# Recognition of a DUF3562 protein by a nanobody

The target is the DUF3562 domain-containing protein of *Georgenia yuyongxinii*.

Target sequence: MASRADELHQLDMIIERLAGAHAGTPREHIVATVHAAYARFDASPVRDFVPMLVERAVRRQLGSPVAQAS

Starting nanobody, numbered sequentially along its chain: QVKLQESGGGLVQPGGSLRLSCASSVPISITLQMGWYRQAPGKQRELVAGIIDPDNTAYADSVKGRFTISRDDAKNTVFLQMNSLTTEDTAVYYCNAGIDLGSRFQNYWGQGTQVTVSS

Folding the sequences together gives this model.
């Protein structure tokens, strides 16, 4: 069972992957977007999927890495 | 209201197989995730397997290689194929669905189905 500390560690890894994939997007925007998505799960008692769901939600918000060039 | 109905549990000998089904009253295409949890007597409920899309699944270490989660959106059903069962797999198995309601993320649970592995 993952702890909140484990979840935050996984968010750091997600941020690094997204920053690498979205070079045209400021890192601070990626960080803010990840944490905003994460906050939506604060009240959820079931947390096993939270990092996976956060990453999917943020990828949808940021769009395709190629689309970020504009 | 979301209703989840498990089936497929029962008594099986060690080394045997079972296939659990979880039927949903709503299209499972609207869920963010579906999962199977289990609870053995005197233990906390634990994640067994989960799926958010075909390429994004998770398994407990104790079941990797033996259990497979899958979904059939047309039938609104999630499956858990359980192979090479051991007595340690004895538990009540619960289906879980997570749905984004806009204001919050909501989890729904089935009533559970008993799996007993005994010689």
């Amino acid at each position: 069972m993952a702890s909140r500390a484990d979840e935050l560690h996984q968010l750091d890894m997600i941020i690094e992957r997204l920053a690498g994939a979205h070079a045209g997007t400021p890192r601070e925007h990626i960080v803010a977007t990840v944490h905003a998505a994460y906050a939506r799960f604060d009240a959820s008692p079931v947390r096993d999927f939270v990092p996976m769901l956060v990453e999917r939600a943020v990828r949808r918000q940021l769009g395709s890495p190629v689309a970020q060039a504009s | 209201q979301v209703k989840l109905q498990e089936s497929g549990g029962g008594l099986v000998q060690p080394g045997g197989s079972l296939r659990l089904s979880c039927a949903s009253s709503v299209p499972i295409s609207i869920t963010l995730q579906m999962g199977w949890y289990r609870q053995a007597p005197g233990k906390q409920r634990e994640l067994v397997a989960g799926i958010i899309d075909p390429d994004n699944t998770a398994y407990a270490d104790s079941v990797k290689g033996r259990f497979t989660i899958s979904r059939d959106d047309a039938k609104n059903t999630v499956f858990l194929q359980m192979n090479s069962l051991t007595t340690e797999d004895t538990a009540v198995y619960y289906c879980n669905a997570g749905i984004d309601l806009g204001s919050r993320f909501q989890n729904y649970w089935g009533q559970g189905t008993q799996v007993t592995v005994s010689s």

All structures and effects on binding described here are computed predictions, not measurements.

## The helical face around target Met52 and Arg56

Compared with the starting nanobody, the design carrying isoleucine 52 to valine and aspartate 100 to glutamate shows essentially no change in predicted affinity. In the binder's CDR2, valine still rests against target Met52, Leu53 and Arg56, although the backbone hydrogen bond to Arg56 disappears. In CDR3, the longer glutamate loses aspartate's salt bridge to target Arg40, while binder Phe105 gains contact with target Ser44. The starting nanobody remains the current lead.

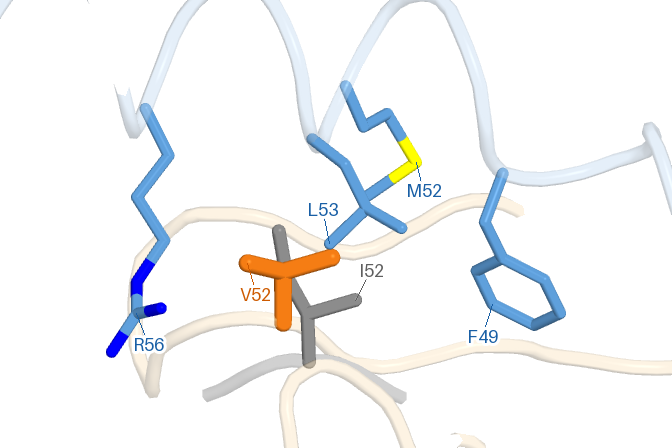
Isoleucine 52 to valine, with the old side chain gray, the new one orange, and target Phe49, Met52, Leu53 and Arg56 blue. The close-ups each come from a single predicted structure, whose polar contacts are dashed; the text follows the consensus of the predictions, so the two can differ.

Once leucine 32 to phenylalanine and asparagine 96 to aspartate are introduced, the modelled interaction is undermined. Binder Leu32, in CDR1, makes a backbone hydrogen bond to target Arg56, and Asn96 only grazes target Val46. The variant cannot be placed reliably on the target, so its contacts are unknown.

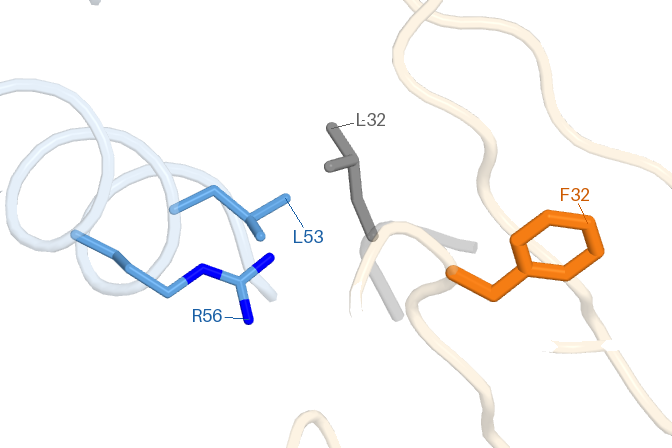
Leucine 32 to phenylalanine, overlaid on the earlier pose beside target Leu53 and Arg56.

The predicted effect of isoleucine 52 to glutamine is that binding gets much weaker. No dependable pose emerges, but a polar amide is probably a poor substitute for hydrocarbon against target Met52 and Leu53.

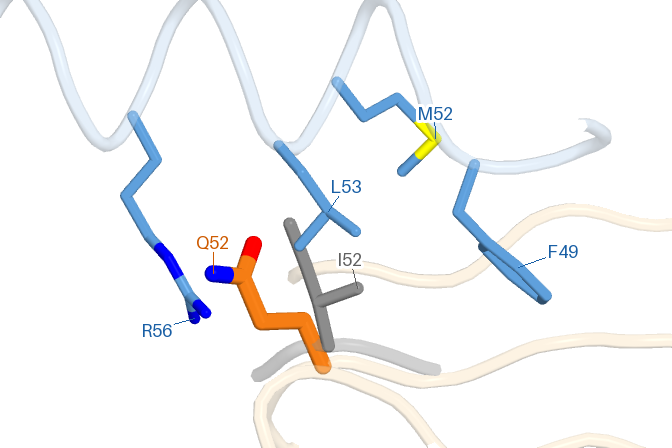
Isoleucine 52 to glutamine, overlaid on the earlier pose near target Phe49, Met52, Leu53 and Arg56.

## Target Phe41, Phe49 and their surroundings

Introduced together, glycine 50 to aspartate and phenylalanine 105 to tryptophan give a computed affinity that is severely compromised. In the current lead, Gly50 brushes target Phe49, and Phe105 lies against target Phe41. Either a charge beside the first ring or extra bulk beside the second could be responsible, but the new geometry is uncertain.

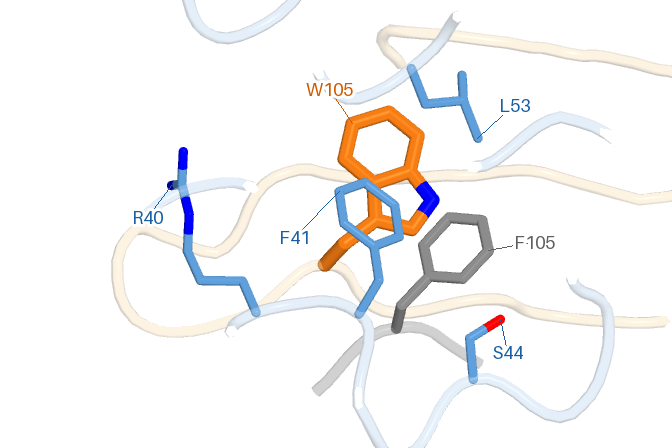
Phenylalanine 105 to tryptophan, with target Arg40, Phe41, Ser44 and Leu53.

With leucine 32 to phenylalanine and glycine 50 to arginine, the modelled interaction loses considerable strength against the current lead. The complex is poorly defined. Arginine may not fit where glycine, which has no side chain, approaches target Phe49.

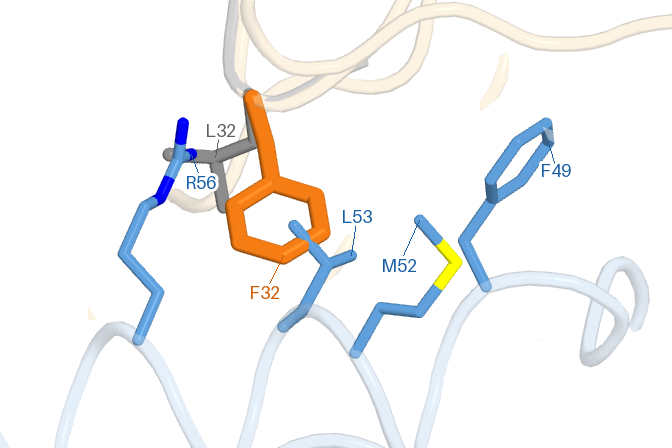
Leucine 32 to phenylalanine, superimposed on the earlier pose with target Phe49, Met52, Leu53 and Arg56.

Carrying asparagine 107 to leucine, the nanobody is expected to bind worse than the current lead. Binder Asn107, in CDR3, hydrogen-bonds to Ser44 and touches Val46 in a target loop. A leucine side chain cannot make that bond and may fit too poorly to compensate, though its placement is unresolved.

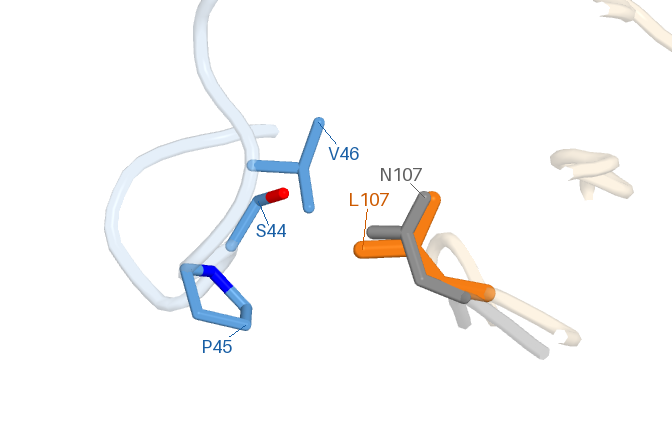
Asparagine 107 to leucine, beside target Ser44, Pro45 and Val46.

Relative to the current lead, the design with leucine 32 to histidine and glycine 50 to threonine shows a loss of predicted affinity. It puts a polar ring at the position near target Arg56 and a branched side chain at the one near target Phe49. Their effects cannot be separated, and no reliable structure results.

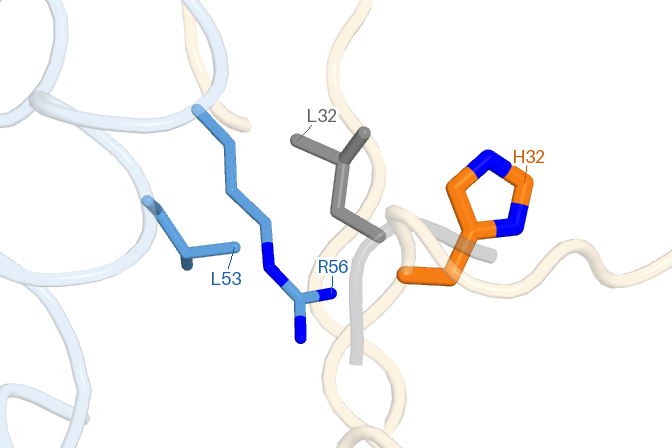
Leucine 32 to histidine, with target Leu53 and Arg56.

Once leucine 32 to phenylalanine is made alone, the computed interaction is weakened. This replacement may therefore account for some of the loss in both earlier pairs containing it. Leucine's backbone bond to target Arg56 does not explain a side-chain preference, and the variant's pose is too uncertain to help.

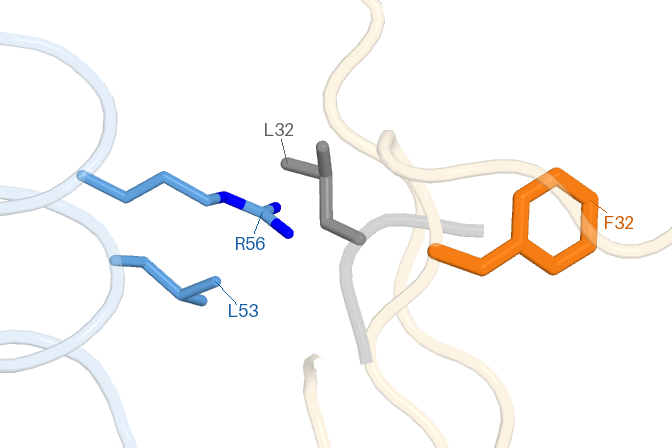
Leucine 32 to phenylalanine, next to target Leu53 and Arg56.

The expected effect of glycine 50 to isoleucine with isoleucine 52 to glutamate is far weaker binding. Without a credible pose, crowding at target Phe49 and a charge against nonpolar target Met52 and Leu53 are both plausible causes.

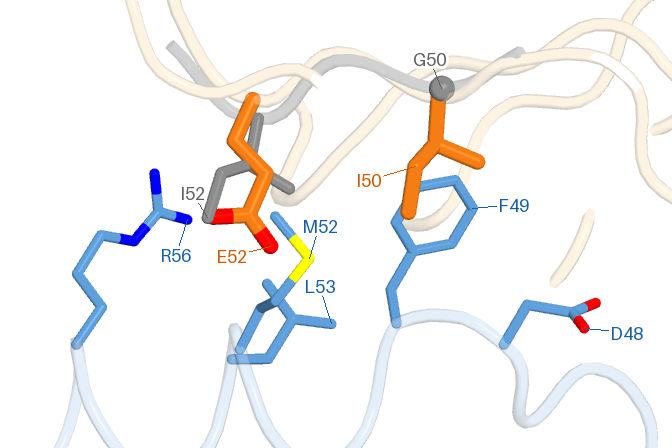
Glycine 50 to isoleucine and isoleucine 52 to glutamate, overlaid on the earlier pose near target Phe49, Met52, Leu53 and Arg56.

Placed in the binder, isoleucine 51 to leucine and isoleucine 52 to alanine give a reduced predicted affinity. Binder Ile51 scarcely reaches target Phe49, whereas Ile52 sits against the target helix. Alanine may be too short to cover that surface, although the new contacts cannot be established.

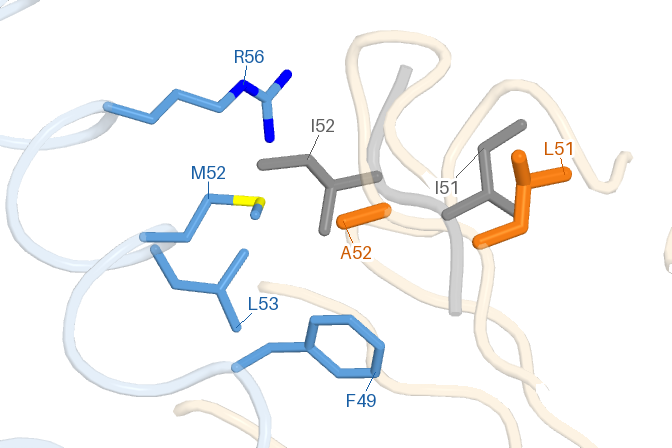
Isoleucine 51 to leucine and isoleucine 52 to alanine, with target Phe49, Met52, Leu53 and Arg56.

## The target's Ser44–Val46 loop and neighbouring helices

The modelled interaction of the asparagine 107 to arginine variant loses a great deal of strength against the current lead, still the starting nanobody. No clear binding arrangement is found. A long, charged side chain presumably suits the surface at target Ser44 and Val46 less well than the compact amide does.

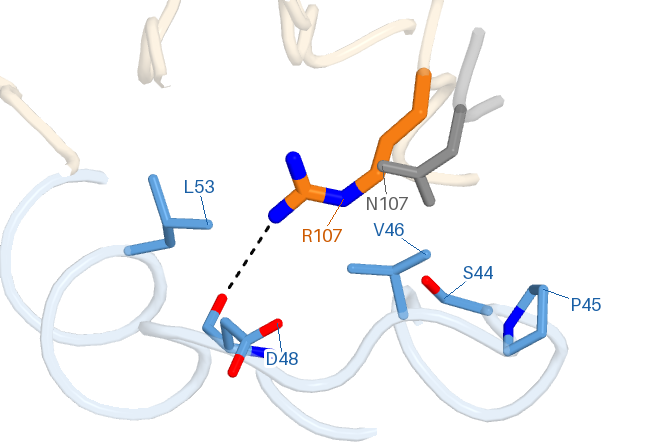
Asparagine 107 to arginine, with target Ser44, Pro45, Val46 and Asp48.

Carrying isoleucine 52 to valine and alanine 58 to leucine, the nanobody is predicted to bind better than the current lead. Val52 keeps the packing against target Met52, Leu53 and Arg56, again without the backbone bond. Leu58, also in CDR2, settles against target Met52, which alanine hardly reaches. Better burial of this methionine plausibly explains the gain, although neither replacement is tested alone. This design becomes the current lead.

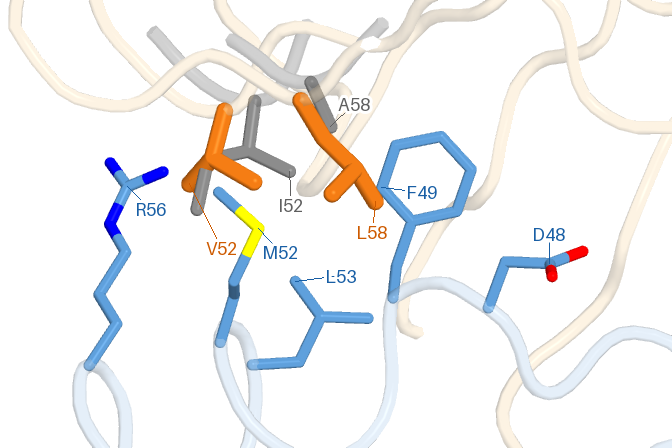
Isoleucine 52 to valine and alanine 58 to leucine, with target Phe49, Met52, Leu53 and Arg56.

In comparison to that lead, the design adding glutamine 33 to histidine and asparagine 107 to isoleucine shows a gain in predicted affinity. His33 retains glutamine's contact with target Phe49. Ile107 gives up the hydrogen bond to target Ser44 but covers Pro45 as well as Val46. Binder Leu32 also gains contact with target Phe41, and binder Phe105 with target Ser44. Since leucine at 107 fares worse, hydrophobicity alone is an unlikely explanation; isoleucine's shape, the histidine or both may matter. Both replacements are carried forward.

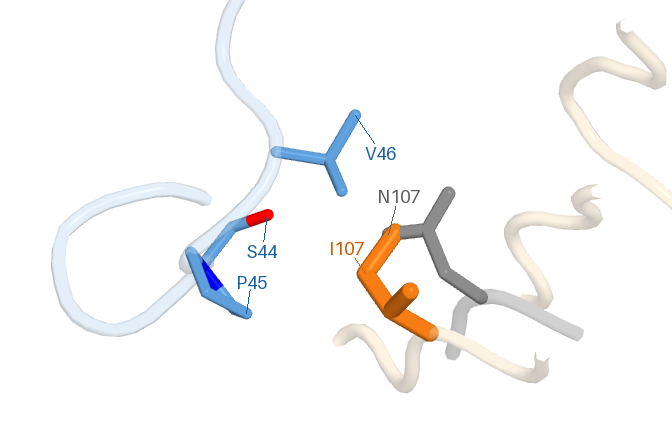
Asparagine 107 to isoleucine, beside target Ser44, Pro45 and Val46.

Once glycine 35 to aspartate and isoleucine 107 to proline are made, the computed interaction is badly undermined, leaving no trustworthy pose. Aspartate adds charge where binder Gly35 skims target Phe49, and proline may distort the backbone facing target Pro45 and Val46.

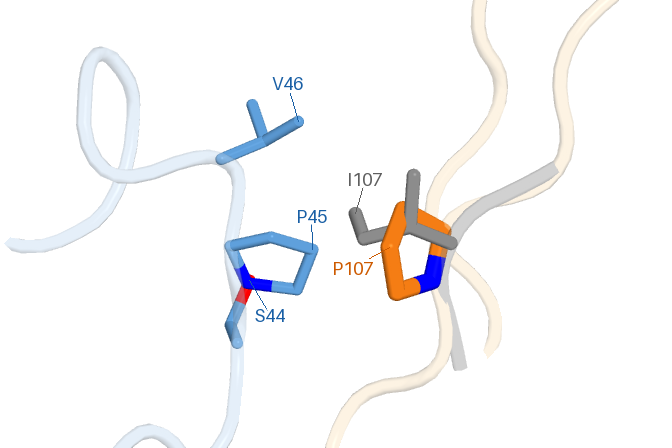
Isoleucine 107 to proline, superimposed on the earlier pose with target Ser44, Pro45 and Val46.

The predicted effect of phenylalanine 105 to serine with isoleucine 107 to methionine is that binding gets far weaker. Met107 still covers target Pro45 and Val46. Ser105, however, loses target Leu53 and only grazes Phe41 and Ser44, while binder Leu32 also parts from Phe41. This suggests, without isolating it, that the missing ring is costly.

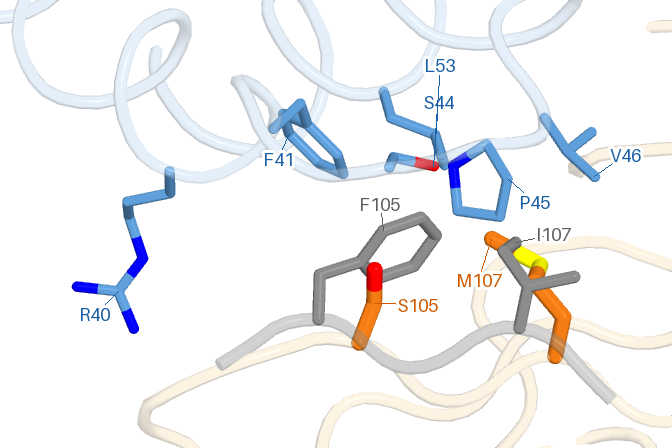
Phenylalanine 105 to serine and isoleucine 107 to methionine, with target Phe41, Ser44, Pro45, Val46 and Leu53.

Introduced into the binder, asparagine 56 to aspartate and isoleucine 107 to tyrosine give a computed affinity that is roughly conserved. Binder position 56 touches target Met52 either way. Tyr107 keeps the loop contacts and adds packing and a hydrogen bond at target Ser44. Losses elsewhere may offset this: binder Leu32 leaves target Phe41, and binder Phe105 trades target Ser44 and Leu53 for Arg40. The current lead stands.

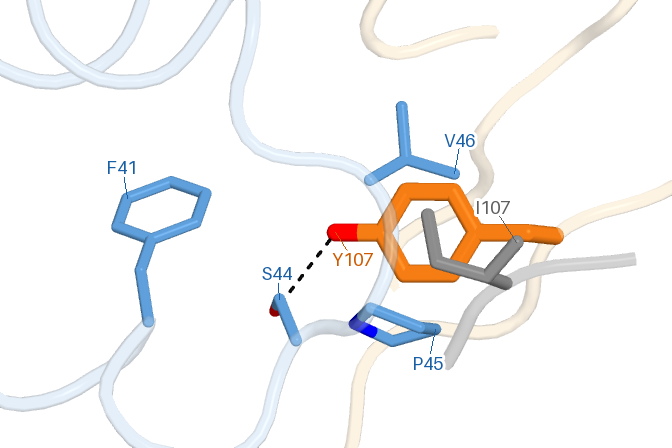
Isoleucine 107 to tyrosine, with target Phe41, Ser44, Pro45 and Val46.

## Target Arg40 and Arg56

With leucine 32 to asparagine and phenylalanine 105 to lysine, the modelled interaction loses strength against the current lead. Asn32 keeps target Leu53 and the backbone bond to Arg56, and adds a hydrogen bond to that arginine, but loses Phe41. Lys105 touches target Phe41 and Arg40 while giving up Ser44 and Leu53. Repulsion between the lysine and Arg40, together with thinner nonpolar packing, probably outweighs the new bond.

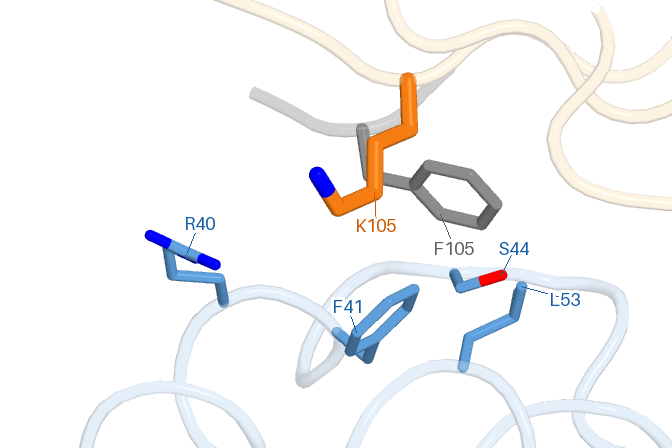
Phenylalanine 105 to lysine, with target Arg40, Phe41, Ser44 and Leu53.

Carrying aspartate 53 to glycine, the nanobody is expected to bind better than the current lead. The replacement removes a CDR2 salt bridge to target Arg56, and binder Val52 also loses contact with that arginine. The contacts do not explain the gain; glycine may let the loop adopt a less strained shape. The replacement is kept.

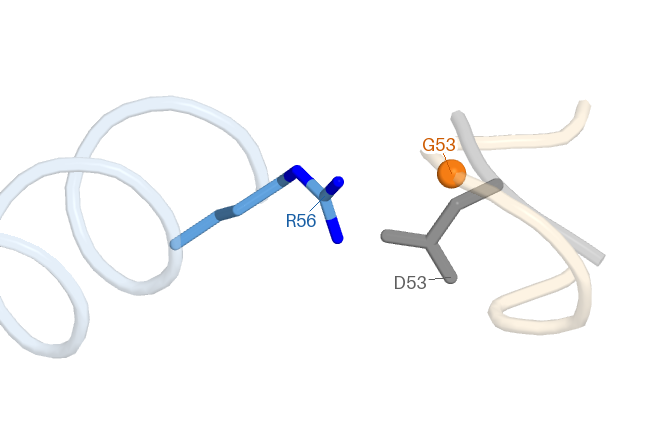
Aspartate 53 to glycine, beside target Arg56.

## The interface as a whole

The best design combines His33, Val52, Gly53, Leu58 and Ile107. Its interface is modelled with confidence, and it is predicted to bind far better than the starting nanobody.

Its sequence: QVKLQESGGGLVQPGGSLRLSCASSVPISITLHMGWYRQAPGKQRELVAGIVGPDNTLYADSVKGRFTISRDDAKNTVFLQMNSLTTEDTAVYYCNAGIDLGSRFQIYWGQGTQVTVSS

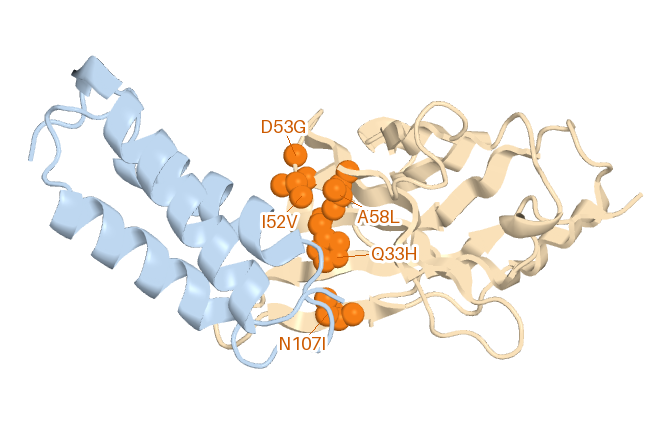
The final complex, with the target pale blue, the binder pale orange and the side chains that differ from the start as orange spheres.

The predictions favor well-fitted nonpolar cover of this target. On the binder, that means phenylalanine at 105 and leucine at 32 against target Phe41 and Leu53, valine or isoleucine at 52 against target Met52 and Leu53, and leucine at 58 joining Asn56 on target Met52. They also favor isoleucine at 107 over target Pro45 and Val46, paired with histidine at 33 on target Phe49, and they prefer glycine to aspartate at 53.

Binder Asp100 keeps its salt bridge to target Arg40. In the framework, Tyr37 hydrogen-bonds to target Asp48, Tyr37 and Leu47 cover target Asp48 and Phe49, and Trp109 meets target Val46, though no design tests these framework positions.

The predictions discourage glutamine at binder position 52, phenylalanine at 32, and leucine or arginine at 107. On the weaker evidence of paired replacements, they also discourage side chains at Gly35 and Gly50, alanine or glutamate at 52, polar residues at 32, and serine, lysine or tryptophan at 105. Extra hydrogen bonds bring no predicted advantage in the designs that also give up packing around target Phe41.